# Substitutions in a minibinder against deoxyuridine 5'-triphosphate nucleotidohydrolase

Target, deoxyuridine 5'-triphosphate nucleotidohydrolase: MAIVKVINKSKNNLPQYETIGSAGMDVRADIAENMELAPMQRALVPTGLFVEIPQGYEMQVRPRSGLAIKKGITLVNSPGTIDSDYRGEIKVIVINLSTESQIVEPAERIAQLVVAKYEKVEWESSEALAESDRGAGGFGSTGKN

Starting 63-residue minibinder: NTLTREDFDRLLREVLEALDRWGEAYDANGEDDDAPAVAAAHREFERAKDELLDRYFAWLASQ

Co-folded model of the target and the binder:
Amino acid sequence: MAIVKVINKSKNNLPQYETIGSAGMDVRADIAENMELAPMQRALVPTGLFVEIPQGYEMQVRPRSGLAIKKGITLVNSPGTIDSDYRGEIKVIVINLSTESQIVEPAERIAQLVVAKYEKVEWESSEALAESDRGAGGFGSTGKN
Amino acid sequence: NTLTREDFDRLLREVLEALDRWGEAYDANGEDDDAPAVAAAHREFERAKDELLDRYFAWLASQ
């Protein structure tokens, strides 16, 4: 379990995991009134959340399936990445891909936040690699360089 | 940075069709994002969206 310090400047409750098996938490819009998006219009939606992500972790911002399917509202950058040294407000860039005007309401769940651990790489130069059953074949195993 | 009206309409149609397929898979699989069919449809939507937005934003920047 990662401990993330948070400052919440919104009137919304902190994001929570819906079930014990959930990998992410829905984050809500921190806006005072309805935000209308015309077709192809994008907007930067504040969340009122400021986080300190511990080193070795990243936070991803992912679209909500329900918002995309029901309103055609999705994220411009998917997934977005919040690095461990970022201290600014979490903001979500949304776009309306439907053919009609859509509304983002105050406190509406607009994205999913996922915290994931990552490994940093330290290169070890080599003249040979160990053999494997797959060798240089298979999906995604293109020759280096 | 060329994006004809026909290109935009085609790319947007492809996005909307992928969105429909994603919604159908989502509904058919109990709204389970992790179901293989739902995850696959979601990835197809994201690919179509990325192509549309890459072309569209490049065109906007050139105006």
């Amino acid at each position: 379990m990662a401990i993330v310090k948070v400052i919440n400047k919104s009137k919304n409750n902190l994001p929570q995991y819906e079930t014990i098996g959930s990998a992410g938490m829905d984050v809500r819009a921190d806006i005072a009134e309805n935000m209308e998006l015309a077709p192809m219009q994008r907007a930067l939606v504040p969340t009122g959340l400021f986080v300190e992500i511990p080193q070795g972790y990243e936070m991803q911002v992912r679209p909500r399936s329900g918002l995309a399917i029901k309103k055609g509202i999705t994220l411009v950058n998917s997934p977005g990445t919040i690095d461990s040294d970022y201290r600014g407000e979490i903001k979500v860039i949304v776009i309306n891909l439907s053919t009609e005007s859509q509304i983002v309401e105050p406190a509406e769940r607009i994205a999913q936040l996922v915290v994931a651990k990552y490994e940093k790489v330290e290169w070890e130069s080599s003249e040979a690699l160990a053999e494997s059953d797959r060798g240089a074949g298979g999906f995604g195993s293109t020759g280096k360089n | 940075n060329t994006l004809t009206r026909e290109d935009f309409d085609r790319l947007l149609r492809e996005v909307l069709e992928a969105l429909d397929r994603w919604g159908e898979a989502y509904d058919a699989n109990g709204e389970d994002d992790d179901a293989p069919a739902v995850a696959a449809a979601h990835r197809e939507f994201e690919r179509a969206k990325d192509e549309l937005l890459d072309r569209y934003f490049a065109w906007l920047a050139s105006q």

The target site comprised a helical segment (Ser65 to Lys70), strand residues including Met40, Arg42, Thr74 and Leu75, and loop residues including Val76 and Leu97. All structures and binding effects described here were computed, and none was measured.

On the binder's first helix, Phe8 lay against target Met40, while Leu19, Trp22 and Tyr26 gathered around target Ile69. Asp33, in the connecting loop, hydrogen-bonded to target Ser65. On the second helix, Phe45, Lys49, Tyr56 and Phe57 spanned the target surface from Thr74 and Leu97 to Met40 and Arg42.

Each trial was compared with the reference, the best design so far, which changed only where stated. Substituted residues always belong to the binder.

## Trial 1: p.Leu19Lys/p.Trp22Met

The p.Leu19Lys/p.Trp22Met pair was predicted to be strongly deleterious. Both original first-helix residues had covered target Ala68 and Ile69, with Trp22 also reaching Ser65, but the variant could not be placed reliably. Adding a charge and removing a broad ring may each have weakened this largely nonpolar patch.

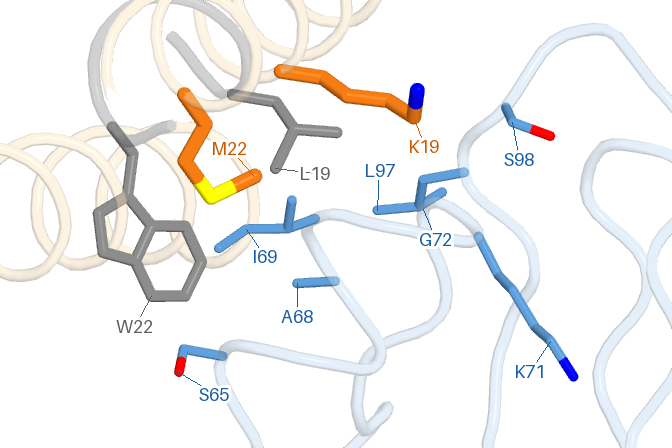
Substitutions p.Leu19Lys/p.Trp22Met near target Ser65, Ala68 and Ile69, with old side chains gray, new ones orange and target residues blue. Throughout, dashed lines are the polar contacts of just the one model drawn; the text follows the consensus of the predictions, so the two can differ.

## Trial 2: p.Leu19Thr/p.Asp33Glu/p.Phe57Met

With p.Leu19Thr/p.Asp33Glu/p.Phe57Met, the design was expected to be a much weaker binder. It had no dependable pose. The substitutions shortened the side chain on target Ala68 and Ile69, lengthened the hydrogen-bond partner of Ser65, and removed the ring on Arg42 and Val76. Their effects could not be separated.

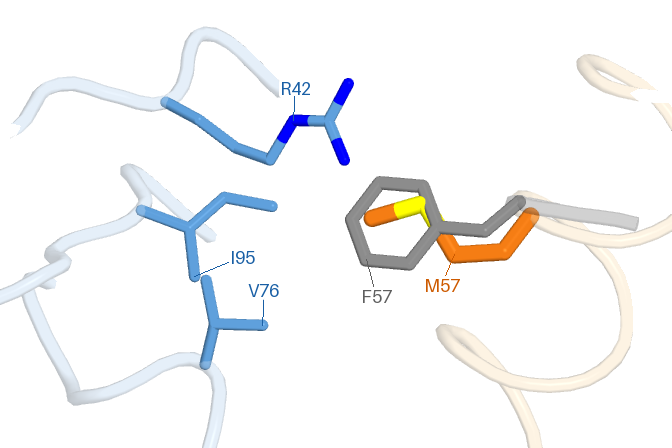
Substitution p.Phe57Met beside target Arg42, Val76 and Ile95.

## Trial 3: p.Leu16Met/p.Phe45Gln/p.Leu53Lys

The combination p.Leu16Met/p.Phe45Gln/p.Leu53Lys was predicted to be highly deleterious. Phe45 had rested on target Thr74 and Leu97, and both leucines had grazed Leu97 and its surroundings. The variant's position was uncertain, perhaps because a polar amide and a charged amine now faced a mostly hydrophobic surface.

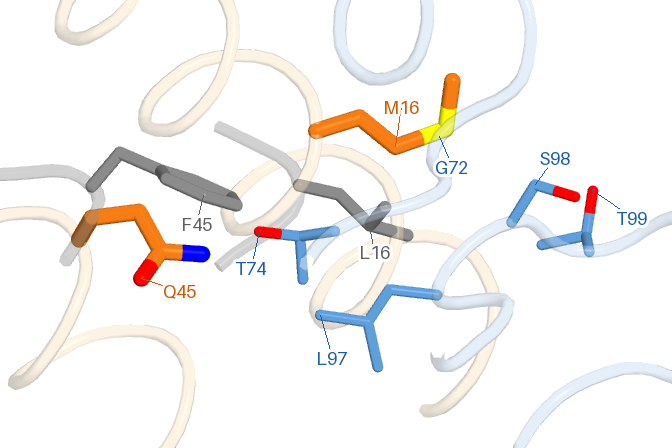
Substitutions p.Leu16Met/p.Phe45Gln near target Thr74, Leu97, Ser98 and Thr99.

## Trial 4: p.Asp33Lys

Alone, p.Asp33Lys was predicted to be severely deleterious. The loop aspartate had hydrogen-bonded to target Ser65, whereas the lysine variant lacked a credible binding mode. A short carboxylate readily accepts a bond from serine; lysine is longer, oppositely charged and only a donor, which plausibly explained the loss.

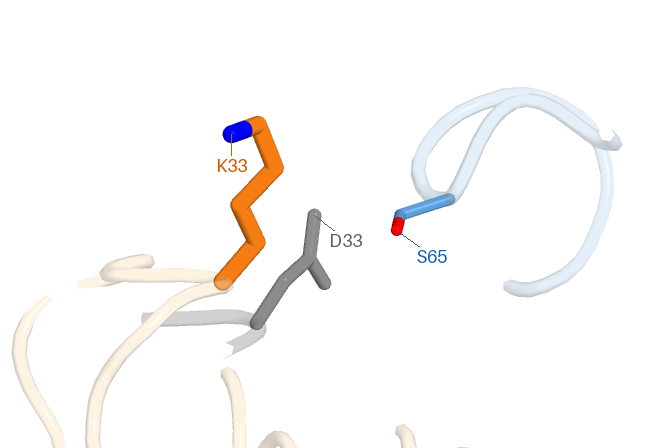
Substitution p.Asp33Lys beside target Ser65.

## Trial 5: p.Phe8Leu/p.Leu19Ile

A much weaker binder was expected from p.Phe8Leu/p.Leu19Ile. Leu8 did not maintain the contact that Phe8 had made with target Met40, and Ile19 kept Ile69 but lost Ala68. Both replacements were hydrophobic, suggesting that reach and shape also mattered at one or both of these first-helix positions.

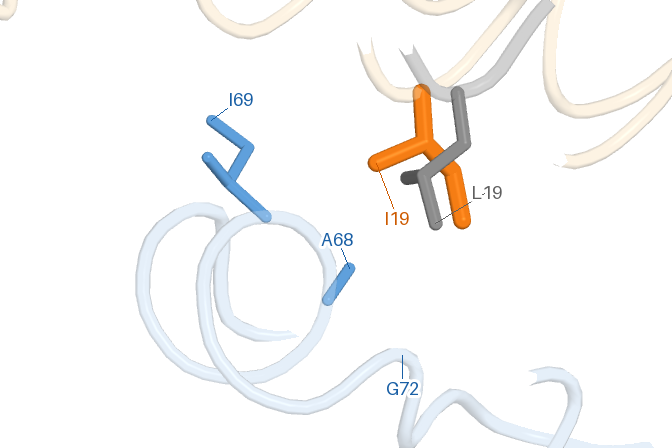
Substitution p.Leu19Ile near target Ala68, Ile69 and Gly72.

## Trial 6: p.Gly23Leu/p.Phe57Tyr

The substitutions p.Gly23Leu/p.Phe57Tyr were predicted to be strongly deleterious. Gly23, on the first helix, had only brushed target Ile69, and Phe57 had lain on Arg42 and Val76. No trustworthy complex emerged. Leucine may have crowded the helix, or the tyrosine hydroxyl may have fitted poorly.

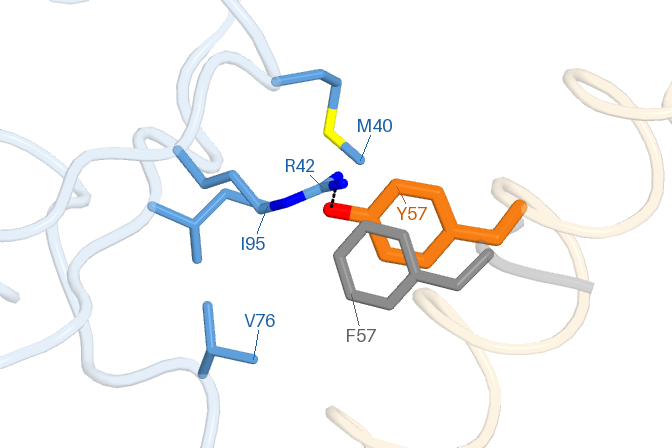
Substitution p.Phe57Tyr near target Met40, Arg42, Val76 and Ile95.

## Trial 7: p.Tyr26His/p.Phe45Met/p.Phe57Glu

The p.Tyr26His/p.Phe45Met/p.Phe57Glu variant was expected to be a far weaker binder. Its placement was unresolved after losing the rings that had covered target Ser65 and Ile69, Thr74 and Leu97, and Arg42 and Val76, respectively. Glutamate could in principle pair with Arg42, but no such interaction was established.

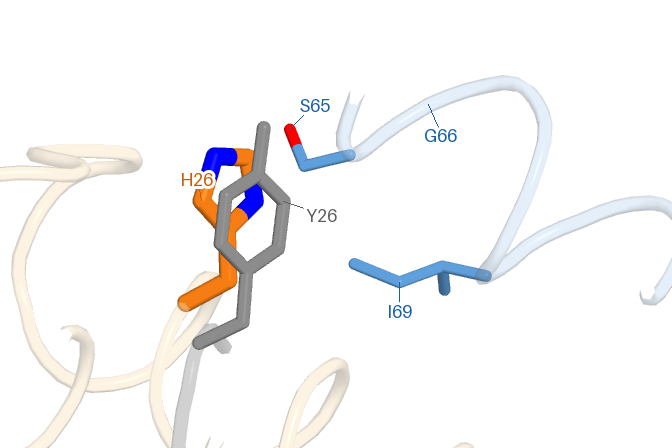
Substitution p.Tyr26His beside target Ser65, Gly66 and Ile69.

## Trial 8: p.Asp34Glu/p.Ala41Gly/p.His42Phe

Together, p.Asp34Glu/p.Ala41Gly/p.His42Phe were predicted to be beneficial, and this variant became the reference. On the second helix, His42 had scarcely reached target Pro63, whereas Phe42 packed against it, a familiar pairing of aromatic and proline rings. Binder Glu46 also gained a hydrogen bond to target Ser78. Positions 34 and 41 made no stable target contact before or after. Phe42 offered the most direct explanation, but was not tested alone.

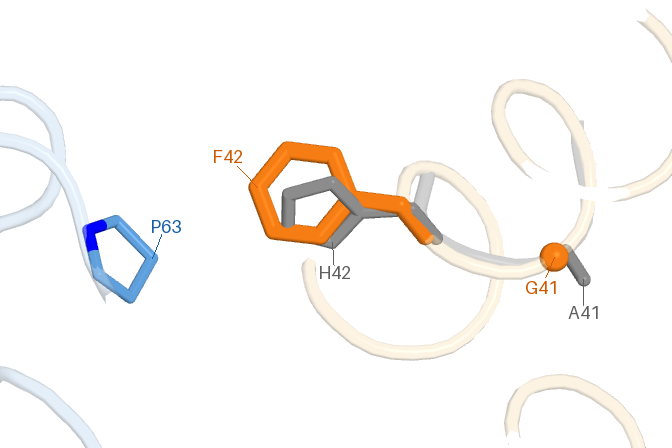
Substitutions p.His42Phe/p.Ala41Gly with target Pro63.

## Trial 9: p.Leu53Tyr

The single substitution p.Leu53Tyr was predicted to be highly deleterious. In the reference, this second-helix leucine sat against target Ile95, but the tyrosine variant had no reliable docking position. A rigid ring with a polar tip probably suited this hydrophobic space less well than a compact aliphatic group.

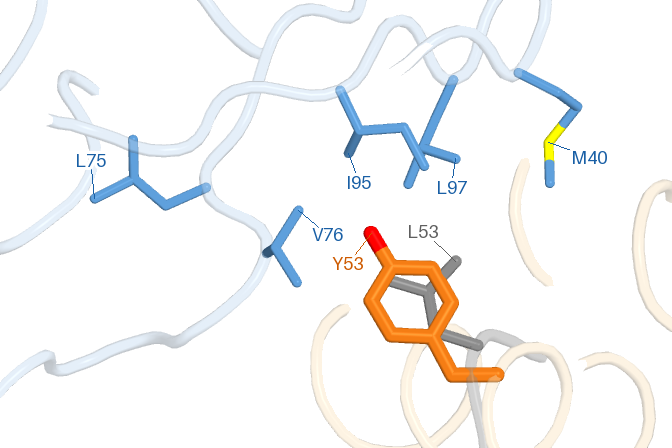
Substitution p.Leu53Tyr among target Met40, Leu75, Val76, Ile95 and Leu97.

## Trial 10: p.Gly23Met

Introducing p.Gly23Met was expected to give a much weaker binder. Met23 packed against target Ile69, which glycine had merely skimmed, so the added contact did not explain the outcome. Together with the Leu23 variant, this suggested little room for bulk where the first helix passed Ile69.

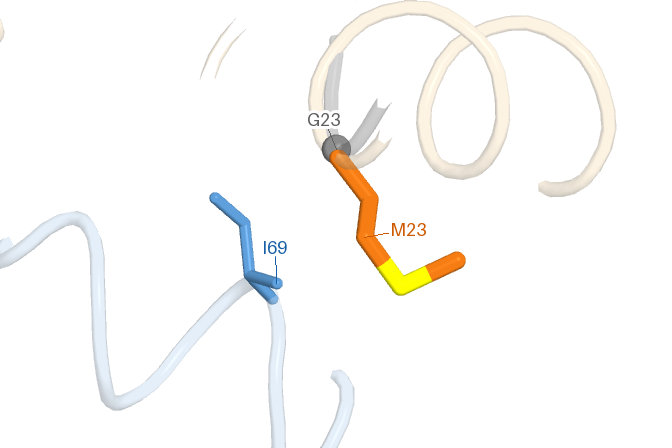
Substitution p.Gly23Met beside target Ile69.

## Trial 11: p.Lys49Leu/p.Phe57Ile

A strongly deleterious effect was predicted for p.Lys49Leu/p.Phe57Ile. Lys49 had lain along target Thr74 and Leu97 while hydrogen-bonding to the Leu75 backbone, a bond that a leucine side chain cannot donate. Isoleucine also removed the flat ring from Arg42 and Val76. The resulting complex was too uncertain to interpret.

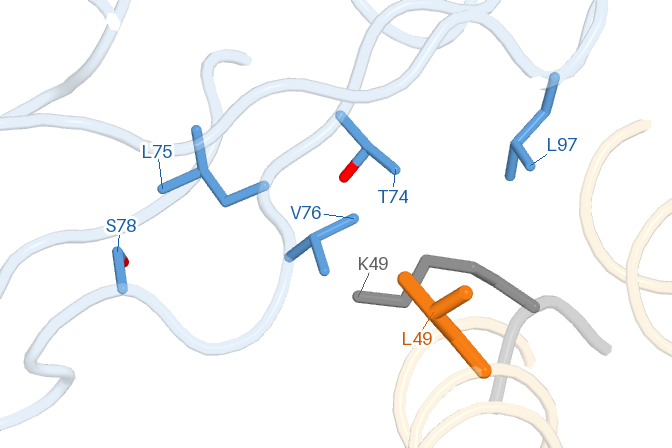
Substitution p.Lys49Leu near target Thr74, Leu75, Val76 and Leu97.

## Trial 12: p.Tyr26Phe/p.Leu52Lys/p.Leu53His

The set p.Tyr26Phe/p.Leu52Lys/p.Leu53His was predicted to be severely deleterious. Tyr26 had covered target Ser65 and Ile69, Leu52 had grazed Leu97, and Leu53 had met Ile95. No convincing pose remained. Polar groups at the two second-helix positions were a plausible cause, although the lost tyrosine hydroxyl could have contributed.

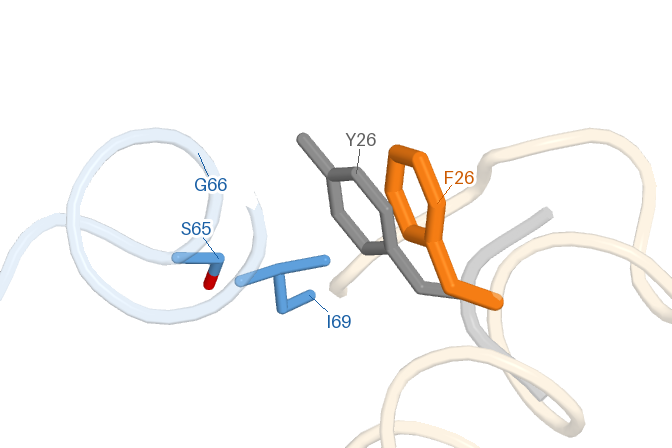
Substitution p.Tyr26Phe near target Ser65, Gly66 and Ile69, with the variant superimposed on the earlier design's pose.

## Trial 13: p.Tyr26Trp

With p.Tyr26Trp, the design was expected to be a stronger binder, and it became the reference. Trp26 retained tyrosine's contacts with target Ser65 and Ile69 and extended to Gly66 and Lys70, while binder Phe45 regained contact with target Leu97. This gain belonged to a single substitution. The larger indole probably covered the target helix more fully, helped by the absence of a side chain at Gly66.

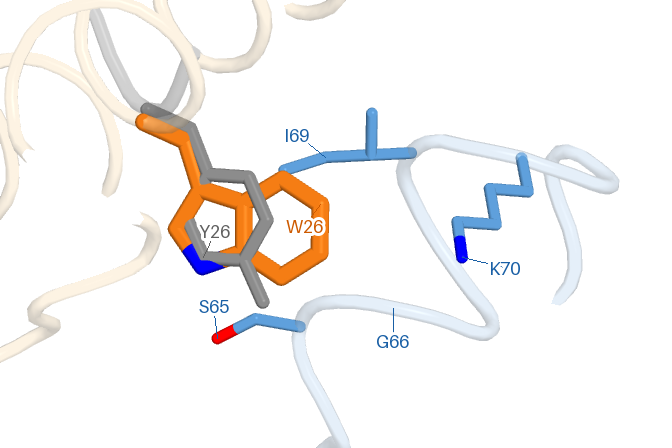
Substitution p.Tyr26Trp against target Ser65, Gly66, Ile69 and Lys70.

## Trial 14: p.Leu16Thr/p.Leu52Ile

The p.Leu16Thr/p.Leu52Ile pair was predicted to be deleterious. Leu16 had lightly touched the target loop from Leu97 to Thr99, and Leu52 had brushed Met40 and Leu97; neither replacement held a contact. New packing of binder Val15 on target Leu97 and binder Lys49 on target Thr74 evidently did not compensate. Both replacements were beta-branched, which may also have destabilized the helices.

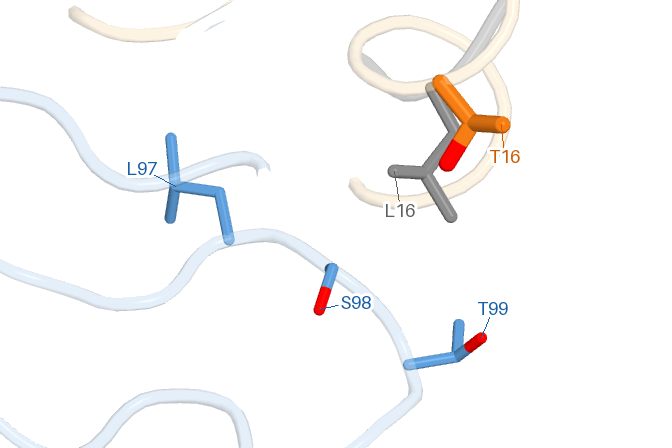
Substitution p.Leu16Thr near target Leu97, Ser98 and Thr99.

## Trial 15: p.Phe8Tyr/p.Glu46Pro/p.Lys49Glu

The variant carrying p.Phe8Tyr/p.Glu46Pro/p.Lys49Glu was expected to be a far weaker binder. It could not be docked with confidence. Proline removed the side chain bonded to target Ser78 and likely distorted the second helix, while glutamate could not replace lysine as donor to the Leu75 backbone. The effect of adding a hydroxyl to the ring on target Met40 was unknown.

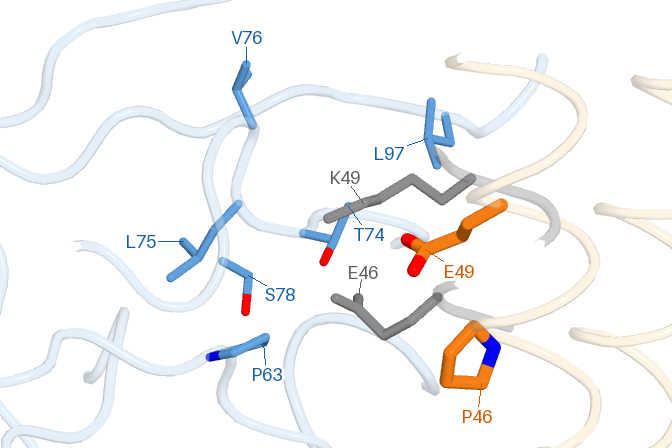
Substitutions p.Lys49Glu/p.Glu46Pro near target Thr74, Leu75, Ser78 and Leu97.

## Trial 16: p.Leu19Pro/p.Lys49Phe/p.Phe57Arg

Combining p.Leu19Pro/p.Lys49Phe/p.Phe57Arg was predicted to be highly deleterious. The binding mode was undefined, and each substitution offered a possible reason. Proline interrupted the helix where Leu19 had met target Ile69, phenylalanine could not bond to the Leu75 backbone, and arginine brought a like charge toward target Arg42.

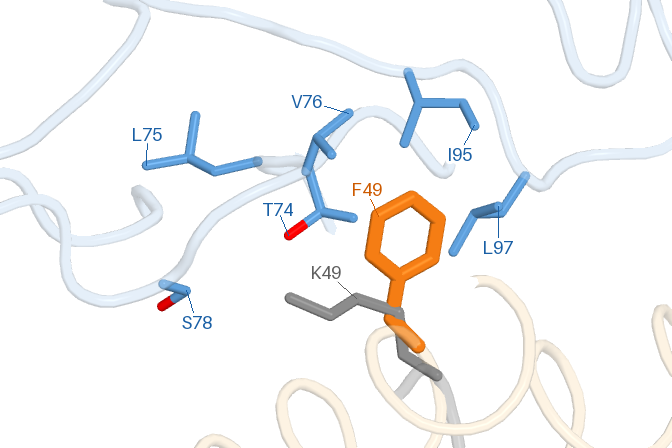
Substitution p.Lys49Phe near target Thr74, Leu75 and Leu97, with the variant overlaid on the earlier design's pose.

## Trial 17: p.Leu12Phe/p.Asp20Gly

A beneficial effect was predicted for p.Leu12Phe/p.Asp20Gly, which was carried forward as the reference. On the first helix, Leu12 had only grazed target Leu97, whereas Phe12 packed against Met40, Leu97, Ser98 and Thr99. Binder Val15 gained target Leu97 and binder Leu52 gained target Met40, although Phe45 lost Leu97. The ring probably filled an underused hydrophobic space. Position 20 had no lasting target contact in either form, but an indirect contribution could not be excluded.

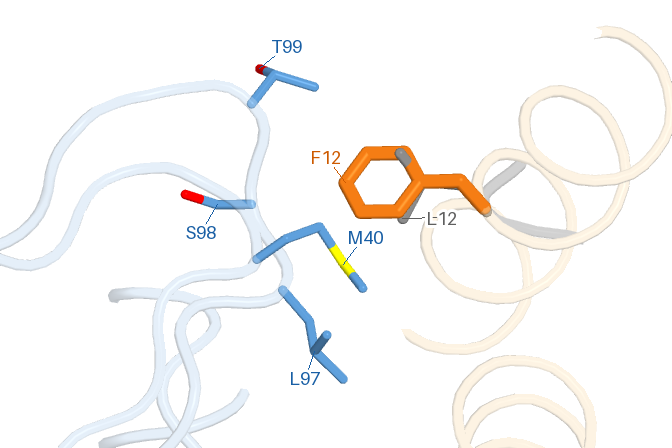
Substitution p.Leu12Phe against target Met40, Leu97, Ser98 and Thr99.

## Trial 18: p.Phe12Trp/p.Leu19Trp

The p.Phe12Trp/p.Leu19Trp variant was expected to be a weaker binder. Trp12 exchanged target Ser98 for Pro39 and hydrogen-bonded to the Leu97 backbone. Trp19 bonded to the Ala68 and Ile69 backbone and spread beyond Ile69 to Lys71, Gly72 and Ser98. Binder Leu16 and Phe45 gained target Thr99 and Leu97, respectively, while Trp26 lost Ser65. The richer contacts did not account for the decline, though the bulky indoles may have shifted the helix.

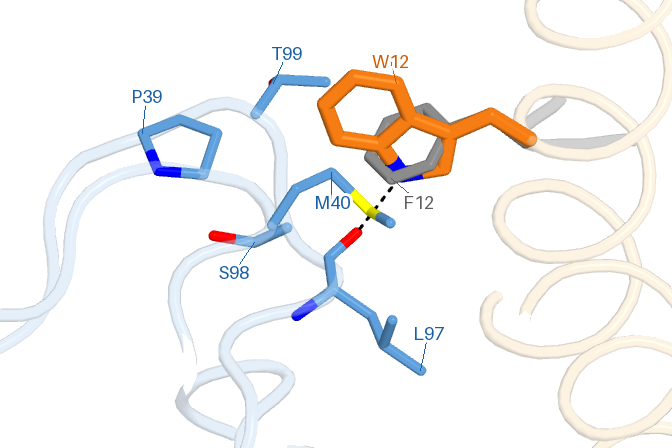
Substitution p.Phe12Trp near target Pro39, Met40, Leu97 and Thr99.

## Trial 19: p.Phe8Lys/p.Phe57Ile

The substitutions p.Phe8Lys/p.Phe57Ile were predicted to be deleterious. Lys8 lost the contact with target Met40, and Ile57 only skimmed Arg42 and Val76, where phenylalanine had packed on Arg42. Binder Leu53 gained target Val76. Flat rings at these ends of the helices appeared to reach the target better, although neither substitution was isolated.

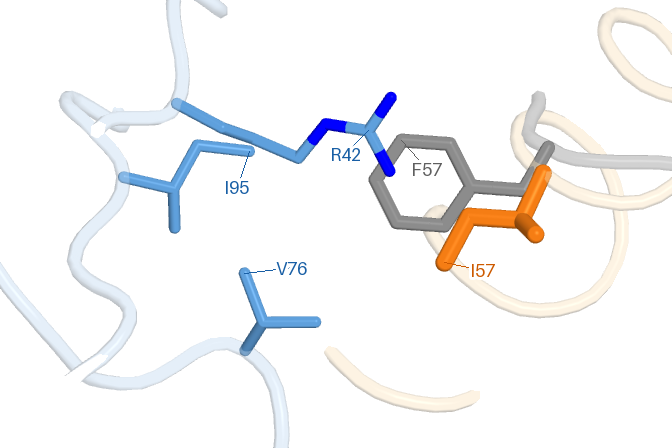
Substitution p.Phe57Ile near target Arg42, Val76 and Ile95.

## Final design

The best design came from trial 17 and carried p.Leu12Phe/p.Asp20Gly/p.Tyr26Trp/p.Asp34Glu/p.Ala41Gly/p.His42Phe. It was expected to be a much stronger binder than the starting design, and its interface was modelled with confidence.

Final sequence: NTLTREDFDRLFREVLEALGRWGEAWDANGEDDEAPAVAAGFREFERAKDELLDRYFAWLASQ

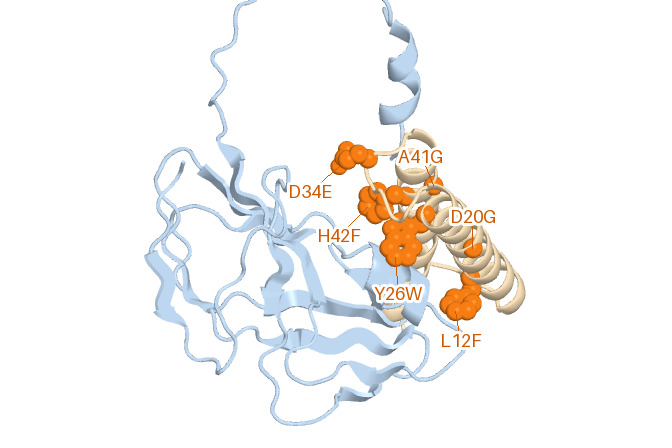
The whole final complex, with the target pale blue, the binder pale orange and side chains that differ from the start shown as orange spheres.

## What the predictions favored

The predictions favored a broad aromatic and aliphatic face. Around target Met40 and Leu97, this meant phenylalanine at binder positions 8 and 12, supported by Val15, Leu52 and Tyr56. On the target helix around Ile69, it meant Leu19, Trp22 and a large indole at position 26. Binder Phe42, Phe45 and Phe57 covered target Pro63, Thr74 and Arg42, respectively.

The favored polar anchors were a short acceptor, Asp33, for target Ser65; Glu46 for target Ser78; and a long donor, Lys49, for the target Leu75 backbone.

Single substitutions argued against lysine at binder position 33, methionine at 23 and tyrosine at 53, leaving aspartate, glycine and leucine preferred there. Combined substitutions suggested, less directly, avoiding helical prolines, charges on the hydrophobic face, and any replacement of Leu19, Lys49 or Phe57. Extra contacts alone did not ensure stronger predicted binding, as Met23 and the paired tryptophans at 12 and 19 showed.